# Nanobody substitutions at an interface with a Chitinophaga dehydratase

The target is 3-hydroxyacyl-[acyl-carrier-protein] dehydratase from Chitinophaga.

Target sequence: MLENSFYTITQEERGDNSIAVTVRLDAGHSIFAGHFPGQPVVPGVCMMQIVKELLDKGTAQNTLLRHGSNIKFLNFIDPVKQPEVNITVQYVAQPDASWKVSANIRFGEIIFFKFQGNFISQTT

Starting nanobody, numbered sequentially along the chain: EVQLQASGGGLVQPGGSLRLSCAASGITFGIFMMSWYRQAPGKQREVVATIWTEDMPEYQDSVEGRFTISRDMAKNTVYLQMNSLKPEDTAVYFCNADLGSPSRYEYWGQGTQVTVSS

A model of the two together, with the target as the first chain:
């Protein structure tokens, strides 16, 4: 769980099949220590974890990534220079009870991350 | 520097099992996506499995249910457990570590040969 540790949601808007947030990144988080002195970089695993956490919030379910059909890391995120980003997650229920998911991370005209894929609900 | 040392390949009969290992050094293991790729003779290299976090493994359709990707954070090692092997799984298998930034922090291991034949 990265919410309230790696990032904090400062604004949230929900649609019928979407959740859009503004998040503030914790540039002092231990993930950044020691590996990129002078140029901290948000790892792709963190971007995907945030997408999953927002999807779970939007669907009120615990989901698991089944397949990423299109994953693009377009610009790196330096949390010192870019402490706030906008994240949108769109999800559509499928006949097989999975979710078709599209997500992006951006700020203004800059796009950092795009994702398209499929998630399933975990029964536990 | 960065090293990804893949091992565990070999010759096995159809229906058999193998476990591949990829020991990583020179990176902060927990912040990288780890993947296994394979390349059969005359074919394009293809992703077989990726582990984003312990909660998010991802598999190519043709191996789902037969292969399992996992990792040991204490040993900085990612594994591919391959069960119910088929001749079409014959390939050189490569491990990959990717930070998920534009083309800057991606590393490849040397391949390990897997051959499935009667």
């Amino acid at each position: 769980m990265l919410e309230n540790s790696f990032y904090t949601i400062t604004q949230e808007e929900r649609g019928d099949n979407s959740i859009a947030v503004t998040v503030r990144l914790d540039a002092g988080h231990s993930i950044f220590a020691g590996h990129f002195p002078g140029q901290p970089v948000v790892p792709g695993v963190c971007m995907m974890q945030i997408v999953k956490e927002l999807l779970d919030k939007g669907t009120a379910q615990n989901t698991l990534l089944r397949h990423g059909s299109n994953i693009k890391f377009l610009n790196f995120i330096d949390p010192v220079k870019q402490p706030e980003v906008n994240i949108t997650v769109q999800y559509v229920a499928q006949p097989d009870a999975s979710w078709k998911v599209s997500a992006n991370i951006r700020f203004g005209e800059i796009i950092f991350f795009k994702f398209q894929g499929n998630f399933i609900s975990q029964t536990t | 520097e960065v090293q990804l040392q893949a091992s565990g390949g070999g010759l096995v009969q159809p229906g058999g099992s193998l476990r591949l290992s990829c020991a990583a050094s020179g990176i902060t293991f927990g912040i990288f996506m780890m993947s296994w790729y394979r390349q059969a003779p005359g074919k394009q290299r293809e992703v077989v499995a990726t582990i984003w976090t312990e909660d998010m493994p991802e598999y190519q359709d043709s191996v789902e249910g037969r292969f399992t990707i996992s990792r040991d954070m204490a040993k900085n090692t990612v594994y591919l457990q391959m069960n119910s092997l088929k001749p079409e799984d014959t390939a050189v298998y490569f491990c990959n570590a990717d930070l998920g930034s534009p083309s800057r922090y991606e590393y490849w291991g040397q391949g390990t040969q897997v051959t499935v034949s009667s």

All structures and binding effects described here are computational predictions, not experimental measurements.

Mutant 1. The substitution is Thr28 to Gln in the binder's CDR1, where the threonine rests against target His35 and hydrogen-bonds to it. The change is predicted to be neutral, and the starting design remains the baseline. Gln28 keeps the packing without the hydrogen bond, which suggests that this bond contributes little.

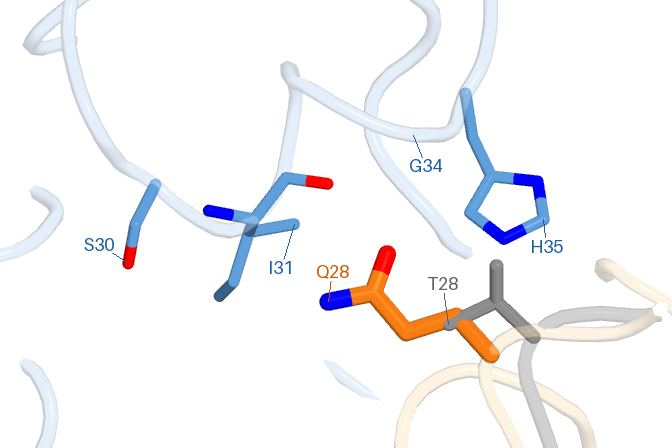
Thr28 to Gln near target Ser30, Ile31, Gly34 and His35, with the old side chain in gray, the new one in orange and target residues in blue. Dashes in these pictures mark polar contacts in a single prediction; only those that persist from model to model count as bonds in the text.

Mutant 2. Ser101 to Tyr enlarges a CDR3 residue that only grazes target Val41, Phe73 and Phe76. The mutant ranks lower and is set aside. Tyr101 packs against target Val41 and Phe76 and hydrogen-bonds to the Val42 backbone, but binder Met33 loses its contact with target Phe73. Accommodating the ring may cost more elsewhere than it gains locally.

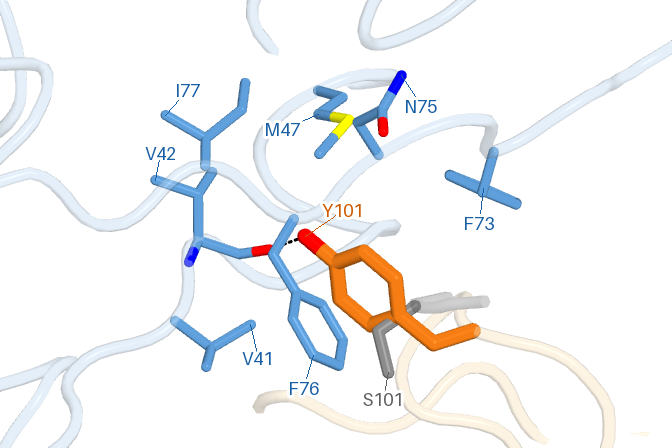
Ser101 to Tyr among target residues including Val41, Val42, Phe73 and Phe76.

Mutant 3. Gly100 to Tyr adds a side chain where CDR3 lightly brushes target Gly44 and Phe73. It is computed to be strongly unfavorable. No reliable bound arrangement is obtained, possibly because the ring has no room or because the loop needs the backbone freedom of glycine.

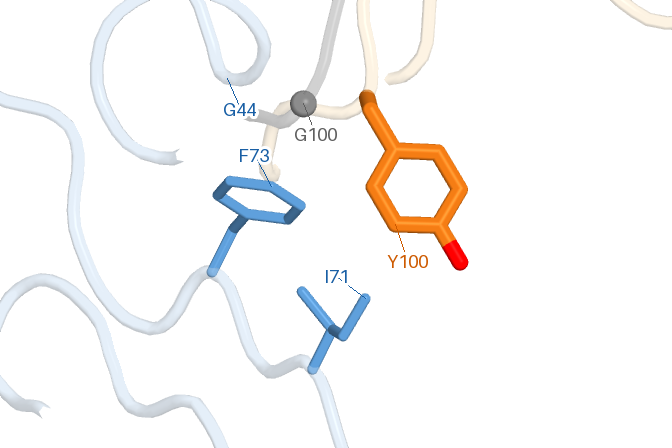
Gly100 to Tyr beside target Gly44, Ile71 and Phe73.

Mutant 4. Glu58 to Tyr replaces a CDR2 residue that lies against target His67 and hydrogen-bonds to the Gly68 backbone. The mutant comes out behind in the prediction. Tyr58 contacts target Leu65 and His67 but makes no bond to Gly68, so added packing appears to be a poor exchange for the carboxylate's polar interaction.

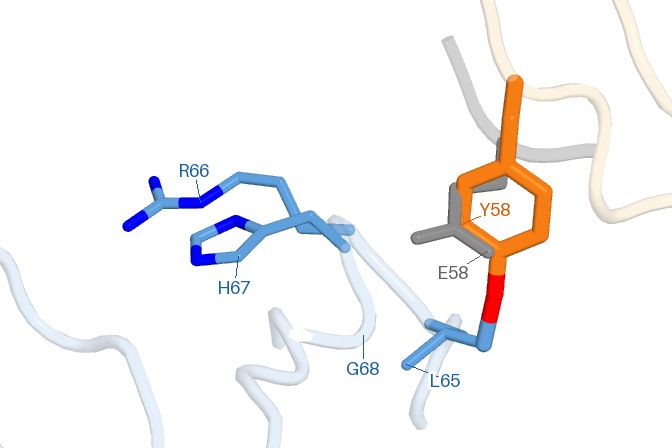
Glu58 to Tyr alongside target Leu65, Arg66, His67 and Gly68.

Mutant 5. Gly30 to Ala adds a methyl group in CDR1, at a position in marginal contact with target Val45. The ranking is essentially unchanged, and the baseline keeps glycine. Ala30 is just as peripheral, so the methyl group probably neither fills a gap nor causes a clash.

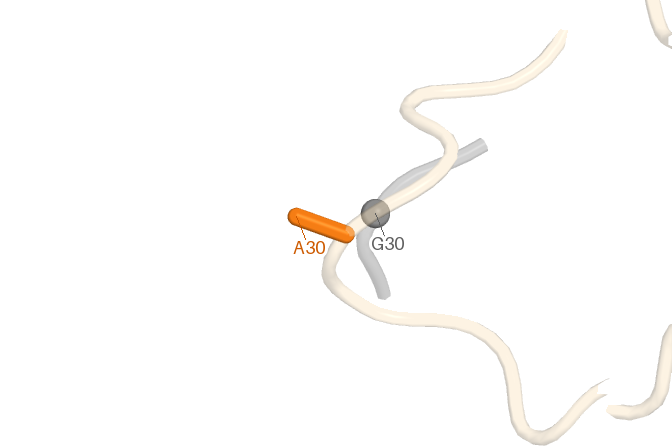
Gly30 to Ala, with no target residue near enough to be drawn.

Mutant 6. Phe32 to Val removes a CDR1 ring that only skims target Val45. The substitution is predicted to be highly deleterious, leaving the binder's placement uncertain. So slight a contact does not explain the result, although the ring may support the shape of the binding loops.

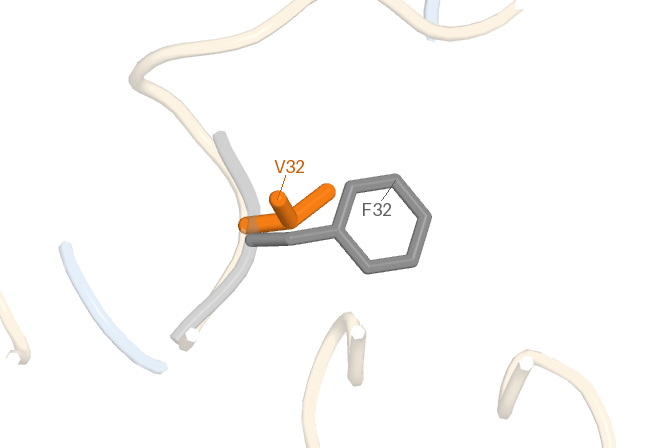
Phe32 to Val, with no target residue within drawing range.

Mutant 7. Asp55 to Tyr alters a CDR2 residue at the fringe of target Leu64. The change is computed to be unfavorable. Tyr55 makes only glancing contact with target Leu64 and Leu65, while binder Met33 no longer packs against target Phe73. As with Tyr101, the added bulk may disturb packing elsewhere.

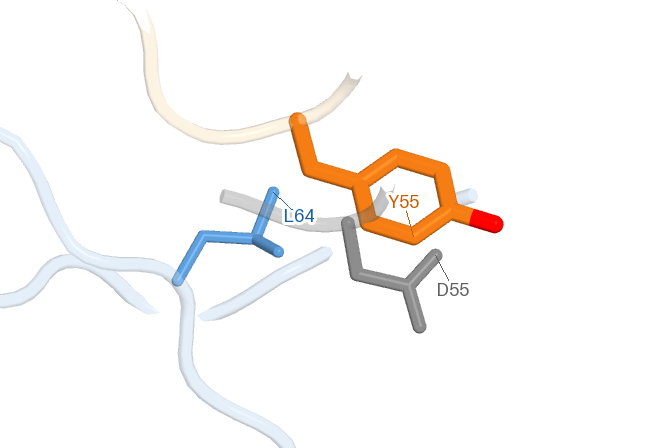
Asp55 to Tyr near target Leu64.

Mutant 8. Tyr105 to Gly deletes a CDR3 side chain that sits against target Phe36. The mutant ranks far lower, and no dependable complex emerges. The aromatic contact is probably important, though glycine could also make the loop too flexible.

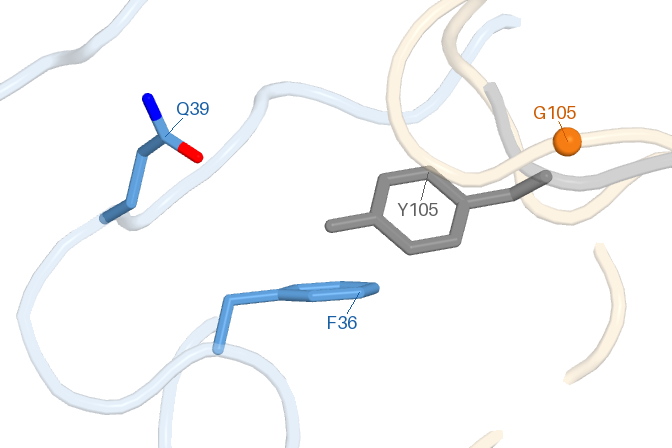
Tyr105 to Gly, overlaid on the baseline pose, with target Phe36 and Gln39.

Mutant 9. Leu99 to Val shortens a CDR3 residue that packs against target Phe36 and Pro43 and forms a backbone-to-backbone hydrogen bond with Gly44. It comes out far behind in the prediction, with no well-defined binding position. Valine is also hydrophobic, but its shorter, beta-branched side chain may fail to reach the same surface.

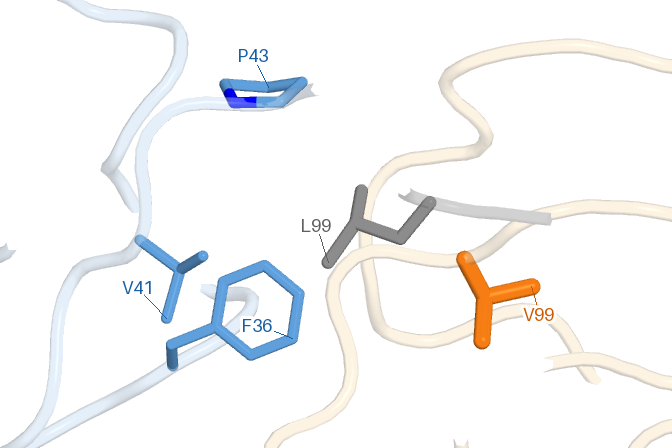
Leu99 to Val, overlaid on the baseline pose, with target Phe36, Val41 and Pro43.

Mutant 10. Thr28 to Pro replaces the CDR1 threonine that touches and hydrogen-bonds to target His35. The substitution is predicted to be beneficial and enters the baseline. Pro28 retains the packing but not the hydrogen bond. The contacts alone do not account for the gain, which may come from proline holding the loop in a suitable shape.

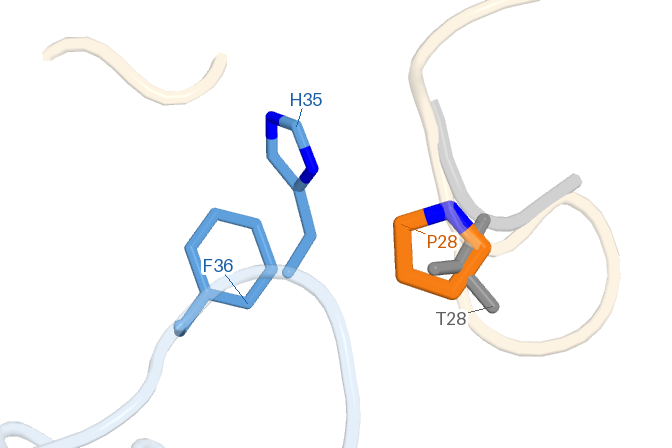
Thr28 to Pro beside target His35 and Phe36.

Mutant 11. On the Pro28 baseline, Met56 to His changes a CDR2 residue nestled among target Met48, Gln49, Lys52 and Leu65. It is computed to be very unfavorable, and the binder cannot be placed with confidence. A rigid, polar imidazole is likely a poor match for a space that flexible, nonpolar methionine can fill.

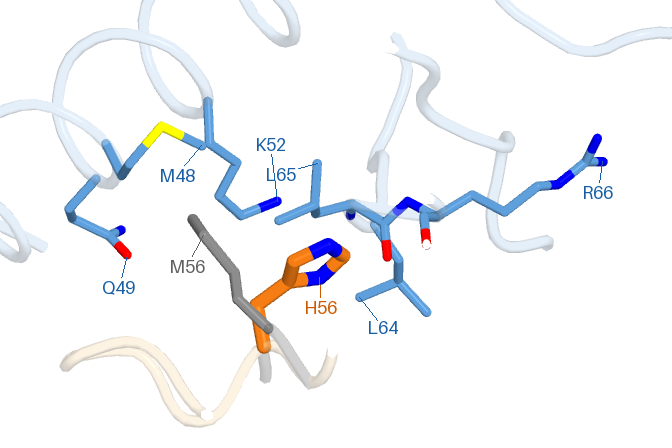
Met56 to His, overlaid on the baseline pose, with target residues including Met48, Gln49, Lys52 and Leu65.

Mutant 12. Trp52 to Asp exchanges the CDR2 indole that contacts target Gly44, Met48, Leu65, Ile71 and Phe73 for a small acidic group. The mutant ranks much lower and yields no trustworthy bound structure. Aspartate would leave this hydrophobic patch largely unfilled while bringing a charge that is costly to bury.

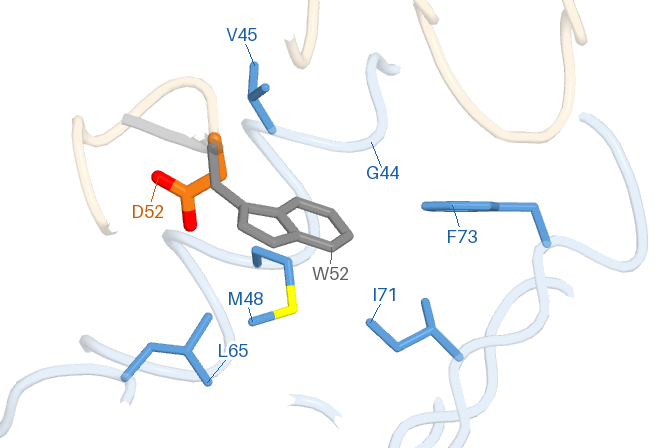
Trp52 to Asp, overlaid on the baseline pose, with target Gly44, Val45, Met48, Leu65, Ile71 and Phe73.

Mutant 13. Glu58 to Asp shortens the binder side chain that meets target His67 and bonds to the Gly68 backbone. The mutant comes out ahead in the prediction, and Asp58 joins Pro28 in the baseline. Aspartate preserves these interactions and adds a hydrogen bond to His67, although binder Trp52 loses its packing against target Leu65. The shorter reach seems to position the carboxylate better.

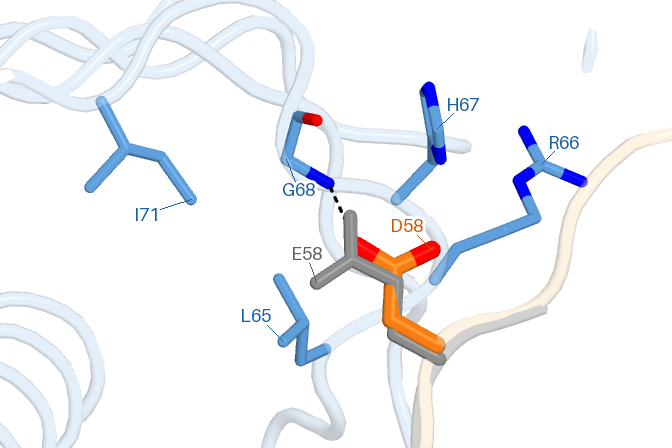
Glu58 to Asp with target Leu65, Arg66, His67, Gly68 and Ile71.

Mutant 14. Leu99 to Asn places an amide where the baseline's leucine contacts target Phe36, Val41 and Pro43 and shares a backbone hydrogen bond with Gly44. It is predicted to be severely deleterious, and the binding geometry is unresolved. Together with the valine result, this suggests that the position needs both the shape and the nonpolar character of leucine.

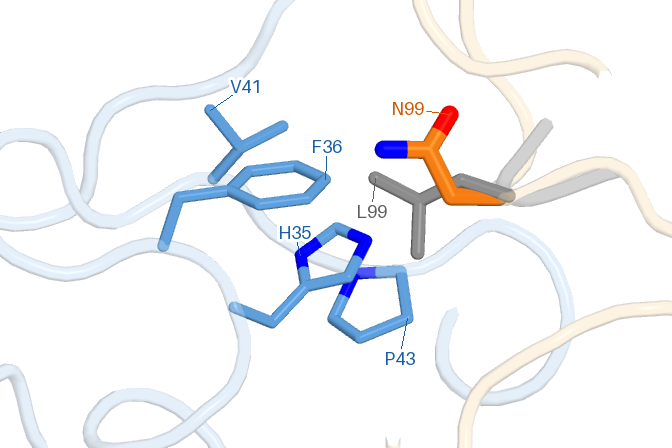
Leu99 to Asn near target His35, Phe36, Val41 and Pro43.

Mutant 15. Trp52 to Tyr puts a smaller aromatic group where the binder's indole now touches target Gly44, Met48, Ile71 and Phe73. The substitution is computed to be favorable and is carried forward. Tyr52 keeps the packing against Met48 and Ile71 and regains Leu65, while giving up Gly44 and Phe73. The smaller ring may fit the patch better, though it is examined only alongside Pro28 and Asp58.

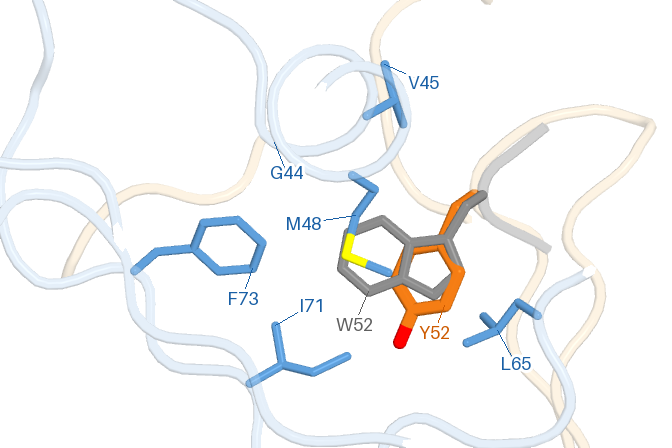
Trp52 to Tyr among target Gly44, Val45, Met48, Leu65, Ile71 and Phe73.

Mutant 16. Asp58 to Gln lengthens and neutralizes a binder residue that now packs against target Leu65 and His67 and hydrogen-bonds to His67 and the Gly68 backbone. The mutant ranks lower, so aspartate stays. Gln58 touches Gly68 and still bonds to it but loses Leu65 and His67, while binder Asp55 gains packing against target Leu64. The Gly68 bond alone apparently cannot replace the fuller fit of the short carboxylate.

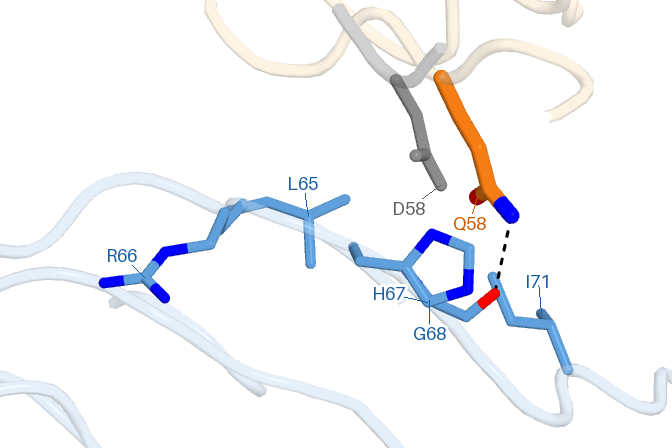
Asp58 to Gln with target Leu65, Arg66, His67, Gly68 and Ile71.

The best design is mutant 15, which combines Thr28 to Pro, Trp52 to Tyr and Glu58 to Asp. It ranks far higher than the starting nanobody, and its interface is predicted with confidence.

Final sequence: EVQLQASGGGLVQPGGSLRLSCAASGIPFGIFMMSWYRQAPGKQREVVATIYTEDMPDYQDSVEGRFTISRDMAKNTVYLQMNSLKPEDTAVYFCNADLGSPSRYEYWGQGTQVTVSS

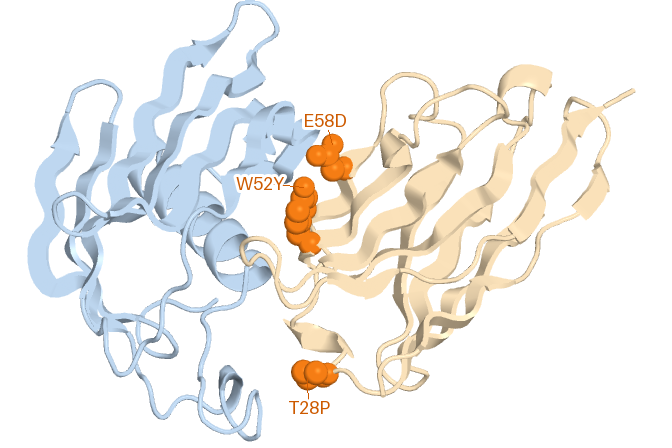
The final complex, with the target in pale blue, the binder in pale orange and the substituted side chains Pro28, Tyr52 and Asp58 as orange spheres.

For this target, the predictions favor a mostly hydrophobic interface with a few well-placed hydrogen bonds. In CDR2, they favor an aromatic residue at position 52, preferably tyrosine, against target Met48, Leu65 and Ile71, and methionine at 56 against target Met48, Gln49, Lys52 and Leu65. A short carboxylate at 58 supplies the bonds to target His67 and Gly68. In CDR3, they favor leucine at 99 against target Phe36, Val41 and Pro43, glycine at 100, and the Tyr105 ring against target Phe36. In CDR1, they favor proline at 28 beside target His35 and retention of Phe32, which also contacts target Phe36 in the final model.

The predictions argue against putting the tested polar or charged residues at binder positions 52, 56 and 99, shrinking the side chains at 32, 99 and 105, or removing the carboxylate at 58. They also disfavor tyrosine at the lightly engaged positions 55, 100 and 101, even where it adds contacts of its own.